# Nanobody design against an AsnC family transcriptional regulator

The target was an AsnC family transcriptional regulator from Pseudomonadota, possibly a single domain of it.

Target sequence: MTFIVMVELERERIDQLDAFRRIVRKEVQVQQCYYVTGEADFTLICTARNMADFEALTQRLFFENANVRRFRTSVVMDRAKVGLSVSTEEE

Starting nanobody, numbered sequentially along the chain: QVQLQESGGGLVQAGGSLRLSCAASGNTSSIIYAGWYRQAPGKEREFVAGILFDTIRYADSVKGRFTISRDNAKNTVYLQMNSLKPEDTAVYYCAATVDLNYDLYWGQGTQVTVSS

The predicted pose of the binder on its target:
Amino acid sequence: MTFIVMVELERERIDQLDAFRRIVRKEVQVQQCYYVTGEADFTLICTARNMADFEALTQRLFFENANVRRFRTSVVMDRAKVGLSVSTEEE
Amino acid sequence: QVQLQESGGGLVQAGGSLRLSCAASGNTSSIIYAGWYRQAPGKEREFVAGILFDTIRYADSVKGRFTISRDNAKNTVYLQMNSLKPEDTAVYYCAATVDLNYDLYWGQGTQVTVSS
Repeated sequence: MTFIVMVELERERIDQLDAFRRIVRKEVQVQQCYYVTGEADFTLICTARNMADFEALTQRLFFENANVRRFRTSVVMDRAKVGLSVSTEEE
Repeated sequence: QVQLQESGGGLVQAGGSLRLSCAASGNTSSIIYAGWYRQAPGKEREFVAGILFDTIRYADSVKGRFTISRDNAKNTVYLQMNSLKPEDTAVYYCAATVDLNYDLYWGQGTQVTVSS
């Protein structure tokens, strides 16, 4: 199963952003992590075997991190298109 | 939409015990997560213990000494703290969420002071 998670931190100092990145980089179930504009600070693409496995992941990453103010989860129902390439060719 | 009130803090000697309570009021029909956090002077707030649905987790520093529990009939979450150490001195906060958006509601905190 694939989940999109939007994460908002309580404190956004450079050392606290780096602390969150270190936690996420060690977590094999986080496939992608983006520092984003808007209401959330980070957007994560997570994988889990089932809902119980995802719930355990949320405890490790978010509830056990006192700097997480809130997070929102969306279950991916279909991977209609996945890719990260950006064209660098001039037209 | 949810209000949390901690109680049970105070001064205790090292090796002693305290029981913290967190009473929830307002729209509390389905607390999904409840947890305890603490903040010592000059330090960042840290996780102590939490219950998500039926799964309980503890910070390594409190395992075997602290027990989290809840009474759904009273909408109350407890933290039983045994074998207290001076390092446990902090303001203790409870937090809860009542929906799958995982917005945390926070209490005002209760002071716990462990003297040597």

All structures and binding outcomes here were computed rather than measured.

## Candidate 1

The replacements were phenylalanine 53 to leucine and arginine 57 to glycine in CDR2, with threonine 97 to proline and leucine 104 to tyrosine in CDR3. Predicted binding was greatly reduced, and the nanobody could not be placed reliably. Glycine could not preserve Arg57's salt bridge to target Glu64, and proline may have distorted CDR3, but neither effect was isolated.

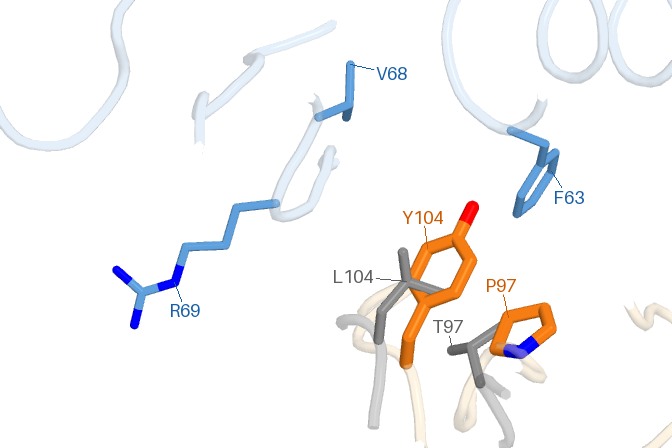
Leucine 104 to tyrosine and threonine 97 to proline near target Phe63, Val68 and Arg69, with old side chains gray, new ones orange and target residues blue. Dashes in these pictures mark polar contacts in a single prediction; the discussion ignores those that don't recur across predictions.

## Candidate 2

Changing aspartate 103 to glutamate and leucine 104 to phenylalanine was favored by the calculation, and this became the baseline. Glu103 still lay against target Arg70 but formed its salt bridge with Arg69 instead. Where leucine had only grazed the surface, Phe104 nestled against target Phe63, Val68, Arg69 and Phe71.

Backbone hydrogen bonds also appeared from binder Phe104 to target Arg69 and from binder Tyr102 to target Phe71. This suggested that CDR3 had paired with the target's strand, outweighing lost CDR2 contacts with target Glu55 and Glu64.

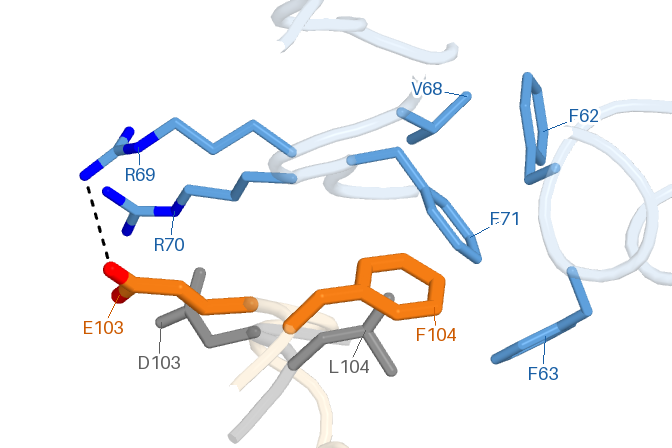
Leucine 104 to phenylalanine and aspartate 103 to glutamate beside target Phe63 and Val68 through Phe71.

## Candidate 3

This candidate changed arginine 57 to tyrosine, valine 98 to phenylalanine, leucine 100 to glutamate and asparagine 101 to glutamate. It was predicted to bind better, and all were carried forward. Tyr57 kept arginine's contact with target Gln59, positions 98 and 100 made no lasting contact, and Glu101 only brushed target Arg70. Elsewhere, binder Phe53 regained target Glu55, while binder Glu44 lost its bridge to target Arg11. Added negative charge may have suited the arginine-rich strand, but the contacts gave no clear explanation.

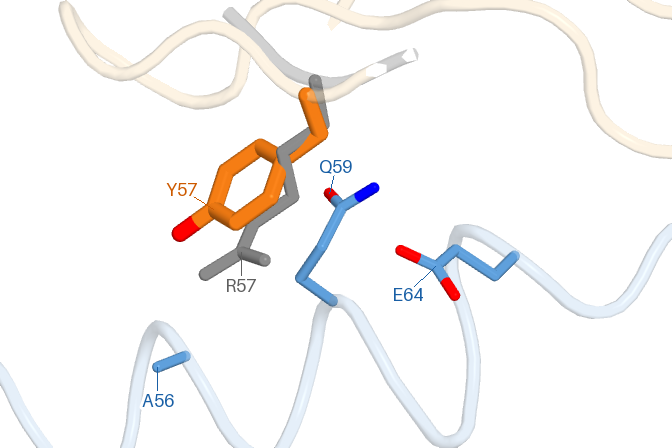
Arginine 57 to tyrosine near target Ala56, Gln59 and Glu64.

## Candidate 4

Phenylalanine 53 to serine with phenylalanine 104 to tryptophan was inferior by the score. Ser53 traded packing against target Glu55 for a hydrogen bond. Trp104 kept the earlier contacts and also reached target Phe62 and Arg70. Either the small serine or the bulky indole could have been responsible; touching more residues did not ensure a better prediction.

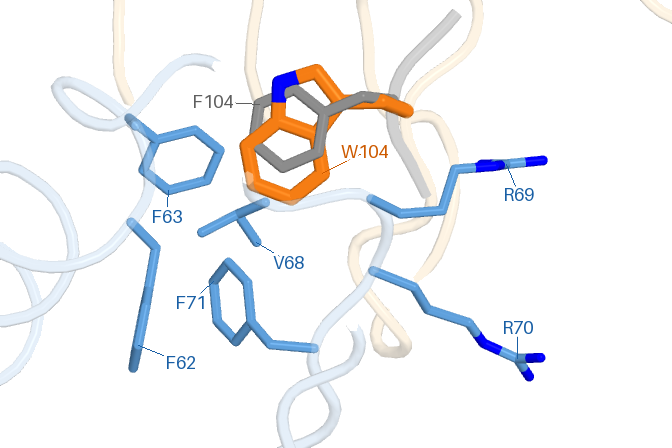
Phenylalanine 104 to tryptophan among target Phe62, Phe63 and Val68 through Phe71.

## Candidate 5

With tyrosine 33 to leucine in CDR1 and glutamate 103 to proline, the nanobody was predicted to bind far worse. No dependable binding mode emerged. Leucine removed a ring that had rested against target Phe63, while proline could not bridge to target Arg69 and probably fitted poorly into the paired strand.

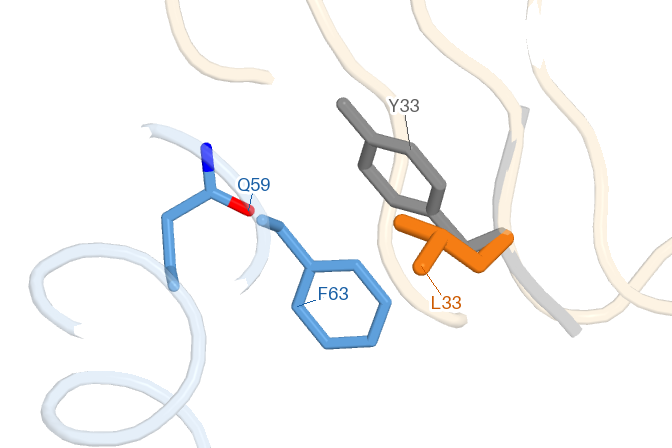
Tyrosine 33 to leucine, overlaid on the baseline pose, near target Gln59 and Phe63.

## Candidate 6

The replacements were aspartate 54 to glutamate, phenylalanine 98 to threonine, glutamate 101 to aspartate and phenylalanine 104 to tyrosine. The calculation strongly disfavored them. Positions 54 and 98 stayed out of steady contact, Asp101 gained a salt bridge with target Arg72, and Tyr104 added a hydrogen bond to the backbone of target Phe62.

However, position 104 no longer touched target Phe71, binder Tyr102 lost its backbone bond to that residue, and binder Glu103 lost its bridge to target Arg69. Loosened strand pairing plausibly cost more than the new polar contacts supplied.

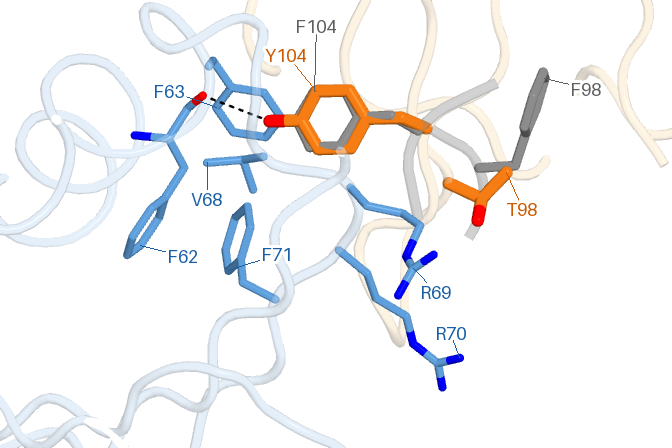
Phenylalanine 104 to tyrosine and phenylalanine 98 to threonine, with target Phe62, Phe63 and Val68 through Phe71.

## Candidate 7

Tyrosine 33 to leucine and phenylalanine 104 to glutamate sharply reduced predicted binding. The modelled placement was uncertain. Both replacements removed aromatic partners of target Phe63, and glutamate brought a charge to a largely hydrophobic patch, where burial would probably be costly.

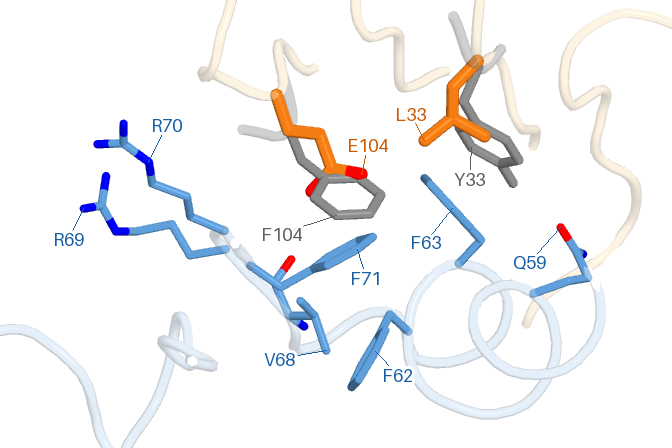
Phenylalanine 104 to glutamate and tyrosine 33 to leucine, overlaid on the baseline pose, near target Phe63, Val68 and Phe71.

## Candidate 8

Pairing phenylalanine 53 to leucine with tyrosine 102 to glutamate was far inferior by the score, and gave no trustworthy complex. Binder Phe53 had leaned on target Glu55, and binder Tyr102 on target Phe63 and Phe71. A carboxylate seemed a poor partner for those rings, although leucine may have contributed.

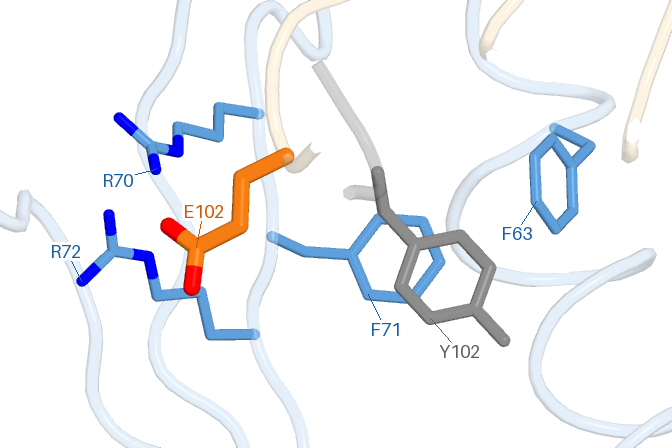
Tyrosine 102 to glutamate, overlaid on the baseline pose, near target Phe63 and Arg70 through Arg72.

## Candidate 9

Phenylalanine 53 to tyrosine alone improved predicted binding and entered the baseline. Like phenylalanine, the new ring lay against Glu55 on the target helix. Its hydroxyl may have suited that polar setting, but no new hydrogen bond appeared to explain the gain.

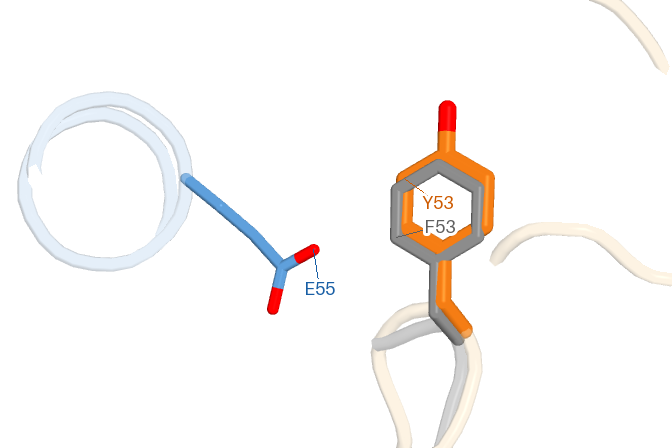
Phenylalanine 53 to tyrosine beside target Glu55.

## Candidate 10

Leucine 52 to valine, in CDR2, was predicted to bind much worse. Leucine had touched both Glu55 and Phe63 of the target, whereas valine reached only Phe63. Since this was the sole replacement, leucine's length and shape appeared important for fitting against the helix.

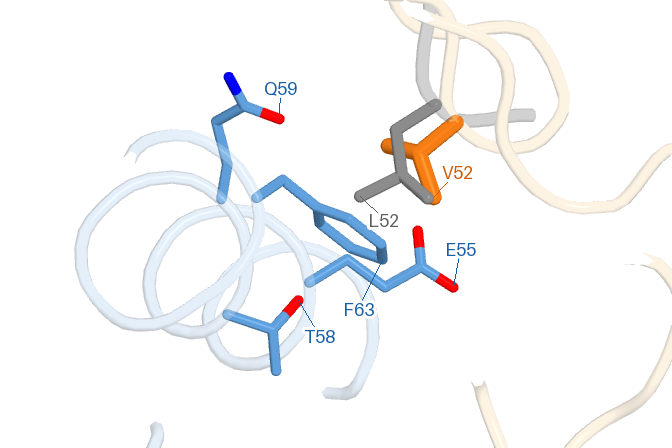
Leucine 52 to valine near target Glu55, Thr58, Gln59 and Phe63.

## Candidate 11

Tyrosine 53 to arginine left predicted binding essentially unchanged, so tyrosine stayed. Arginine maintained the packing with target Glu55 and added a salt bridge. An exposed ion pair often gains little over contact with water, which might explain the tie.

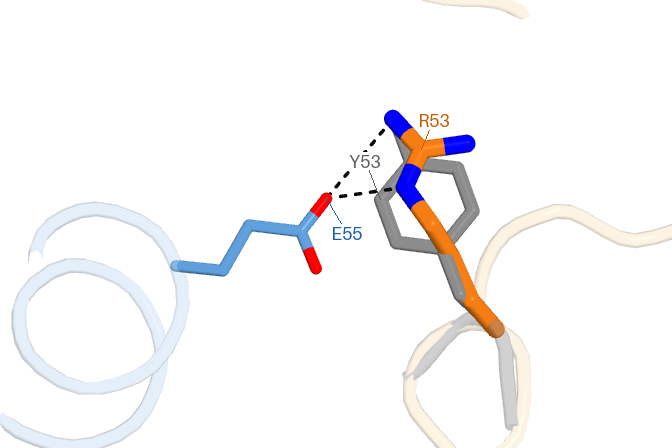
Tyrosine 53 to arginine beside target Glu55.

## Candidate 12

Tyrosine 102 to tryptophan plus phenylalanine 104 to tyrosine was disfavored by the calculation. Both positions kept their contacts. Tyr104 added hydrogen bonds to the backbone of target Phe62 and Phe63, and binder Glu101 gained one to target Arg70. The contacts did not account for the decline, though crowding or the cost of burying a hydroxyl was possible.

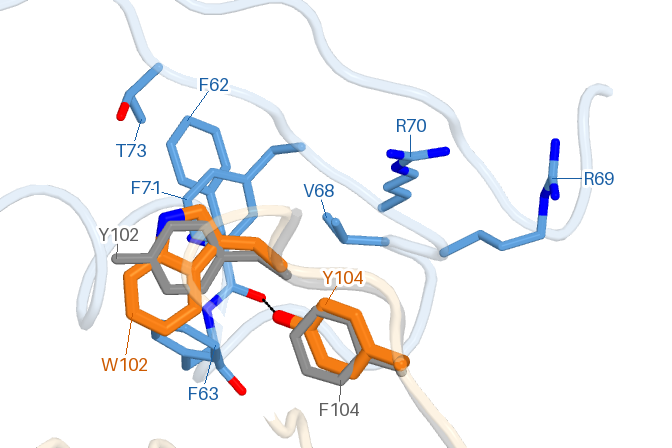
Phenylalanine 104 to tyrosine and tyrosine 102 to tryptophan near target Phe62, Phe63, Val68 and Phe71.

## Candidate 13

This candidate combined tyrosine 53 to phenylalanine, tyrosine 57 to aspartate, threonine 97 to leucine and glutamate 103 to arginine. Predicted binding fell steeply, and no clear docking arrangement was found. Arg103 would have faced likely repulsion from target Arg69 and Arg70, while Asp57 removed the ring beside target Gln59. The position 53 replacement also undid an earlier gain, so several causes were plausible.

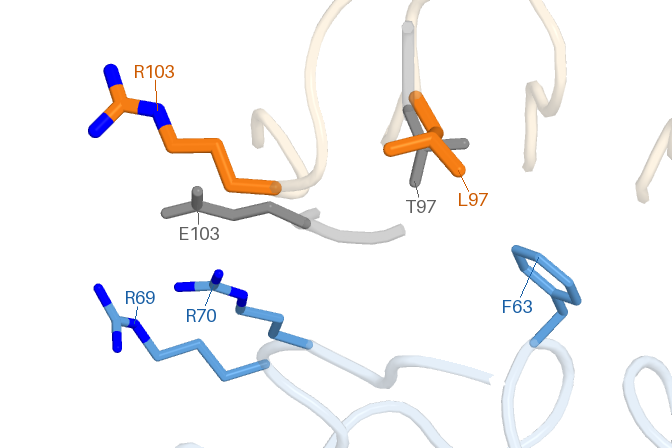
Glutamate 103 to arginine and threonine 97 to leucine, overlaid on the baseline pose, near target Phe63, Arg69 and Arg70.

## Candidate 14

Leucine 52 to phenylalanine together with tyrosine 102 to lysine was heavily disfavored by the calculation. The nanobody's position was left unresolved. Phenylalanine may have been too bulky for leucine's place by target Glu55 and Phe63. Lysine exchanged the ring against target Phe63 and Phe71 for a positive charge near the arginine-rich strand.

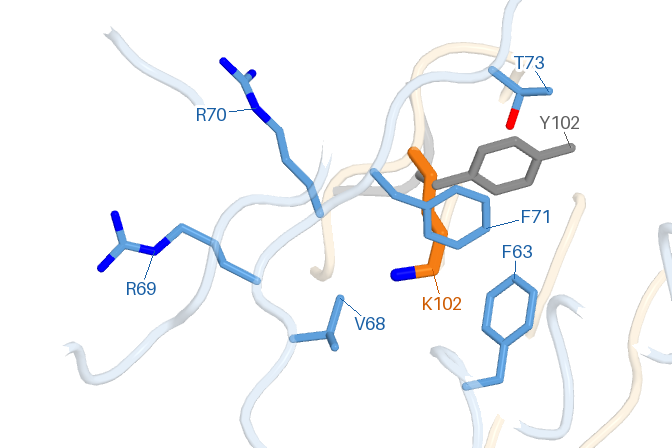
Tyrosine 102 to lysine near target Phe63, Val68 through Phe71, and Thr73.

## Candidate 15

Tyrosine 57 to phenylalanine with threonine 97 to valine was superior by the score and became the baseline. Phe57 kept the contact with target Gln59 and extended to Phe63 and Glu64. Val97, like threonine, only skimmed target Phe63. Each replacement removed a hydroxyl near that hydrophobic residue, which may have helped, but their contributions were not separated.

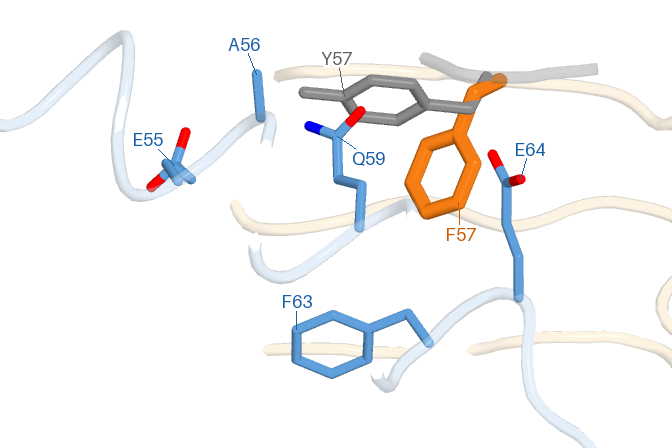
Tyrosine 57 to phenylalanine near target Gln59, Phe63 and Glu64.

## Candidate 16

On its own, tyrosine 33 to asparagine greatly reduced predicted binding. No reliable complex was modelled. A short polar amide presumably could not cover target Phe63 as the tyrosine ring had.

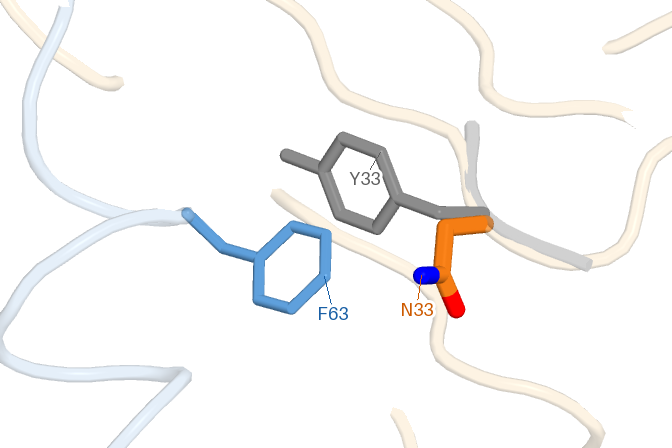
Tyrosine 33 to asparagine, overlaid on the baseline pose, beside target Phe63.

## Candidate 17

Tyrosine 33 to arginine was predicted to bind far worse, again without a credible placement. Arginine offered length but no aromatic ring for target Phe63. Together with the asparagine and leucine results, this suggested that the ring itself mattered.

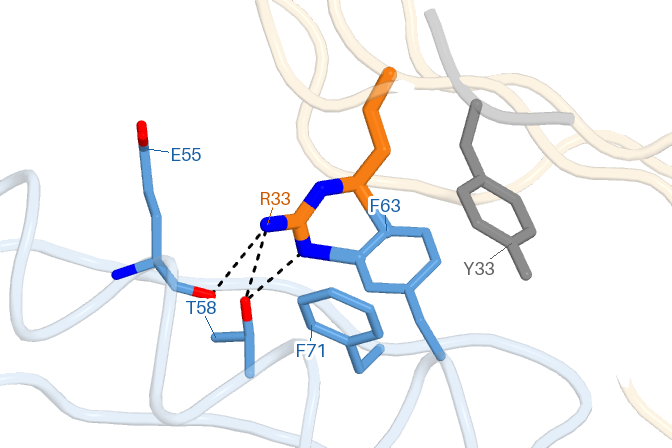
Tyrosine 33 to arginine near target Glu55, Thr58, Phe63 and Phe71.

## Candidate 18

Glutamate 103 to glutamine and phenylalanine 104 to aspartate proved far inferior by the score. The binding geometry could not be established. Glutamine lacked the charge that had paired with target Arg69, and aspartate was probably too short and polar for the patch formed by target Phe63, Val68 and Phe71.

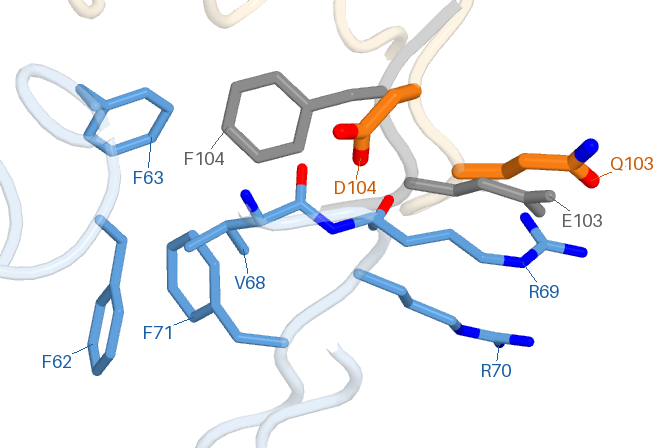
Phenylalanine 104 to aspartate and glutamate 103 to glutamine, overlaid on the baseline pose, near target Phe63 and Val68 through Phe71.

## Final design and target preferences

Candidate 15 was the best overall, with a confidently modelled interface and far better predicted binding than the start. It carried the new residues Tyr53, Phe57, Val97, Phe98, Glu100, Glu101, Glu103 and Phe104.

Final sequence: QVQLQESGGGLVQAGGSLRLSCAASGNTSSIIYAGWYRQAPGKEREFVAGILYDTIFYADSVKGRFTISRDNAKNTVYLQMNSLKPEDTAVYYCAAVFDEEYEFYWGQGTQVTVSS

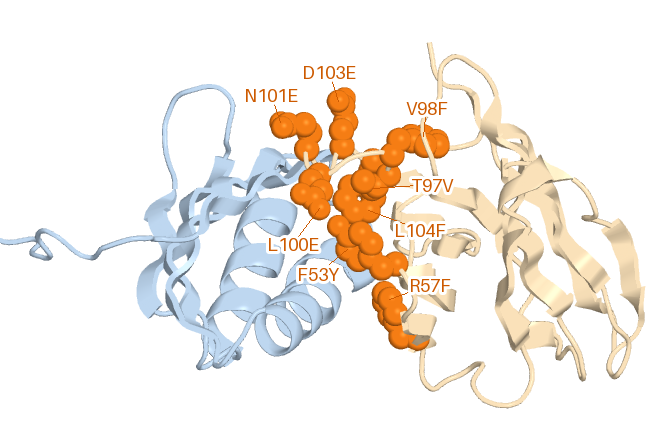
The final complex, with the target pale blue, the binder pale orange and side chains differing from the start as orange spheres.

The predictions favored surrounding target Phe63 with hydrophobic side chains: aromatic rings at binder positions 33, 57, 102 and 104, and leucine at 52. Binder Tyr102 and Phe104 also contacted target Phe71 and paired with the target strand through their backbones. Acidic neighbors suited that strand, with binder Glu101 and Glu103 bridging to target Arg70 and Arg69 in the final model. Position 53 accepted tyrosine or arginine, although Tyr53's contact with target Glu55 did not persist in that model.

The framework was never varied. Its Tyr37, Arg45 and Phe47 met the target at Phe63, Glu64 and Ala66, while its Glu44 engaged target Arg13 and Gln16, close to the like-charged Asp15.

Single replacements argued against shortening binder Leu52 or putting asparagine or arginine at 33. Combined replacements argued, less directly, against charge at 102 or 104, tyrosine or tryptophan at 104, and proline or arginine at 103. Overall, the predictions favored close hydrophobic fit and intact strand pairing over additional polar contacts.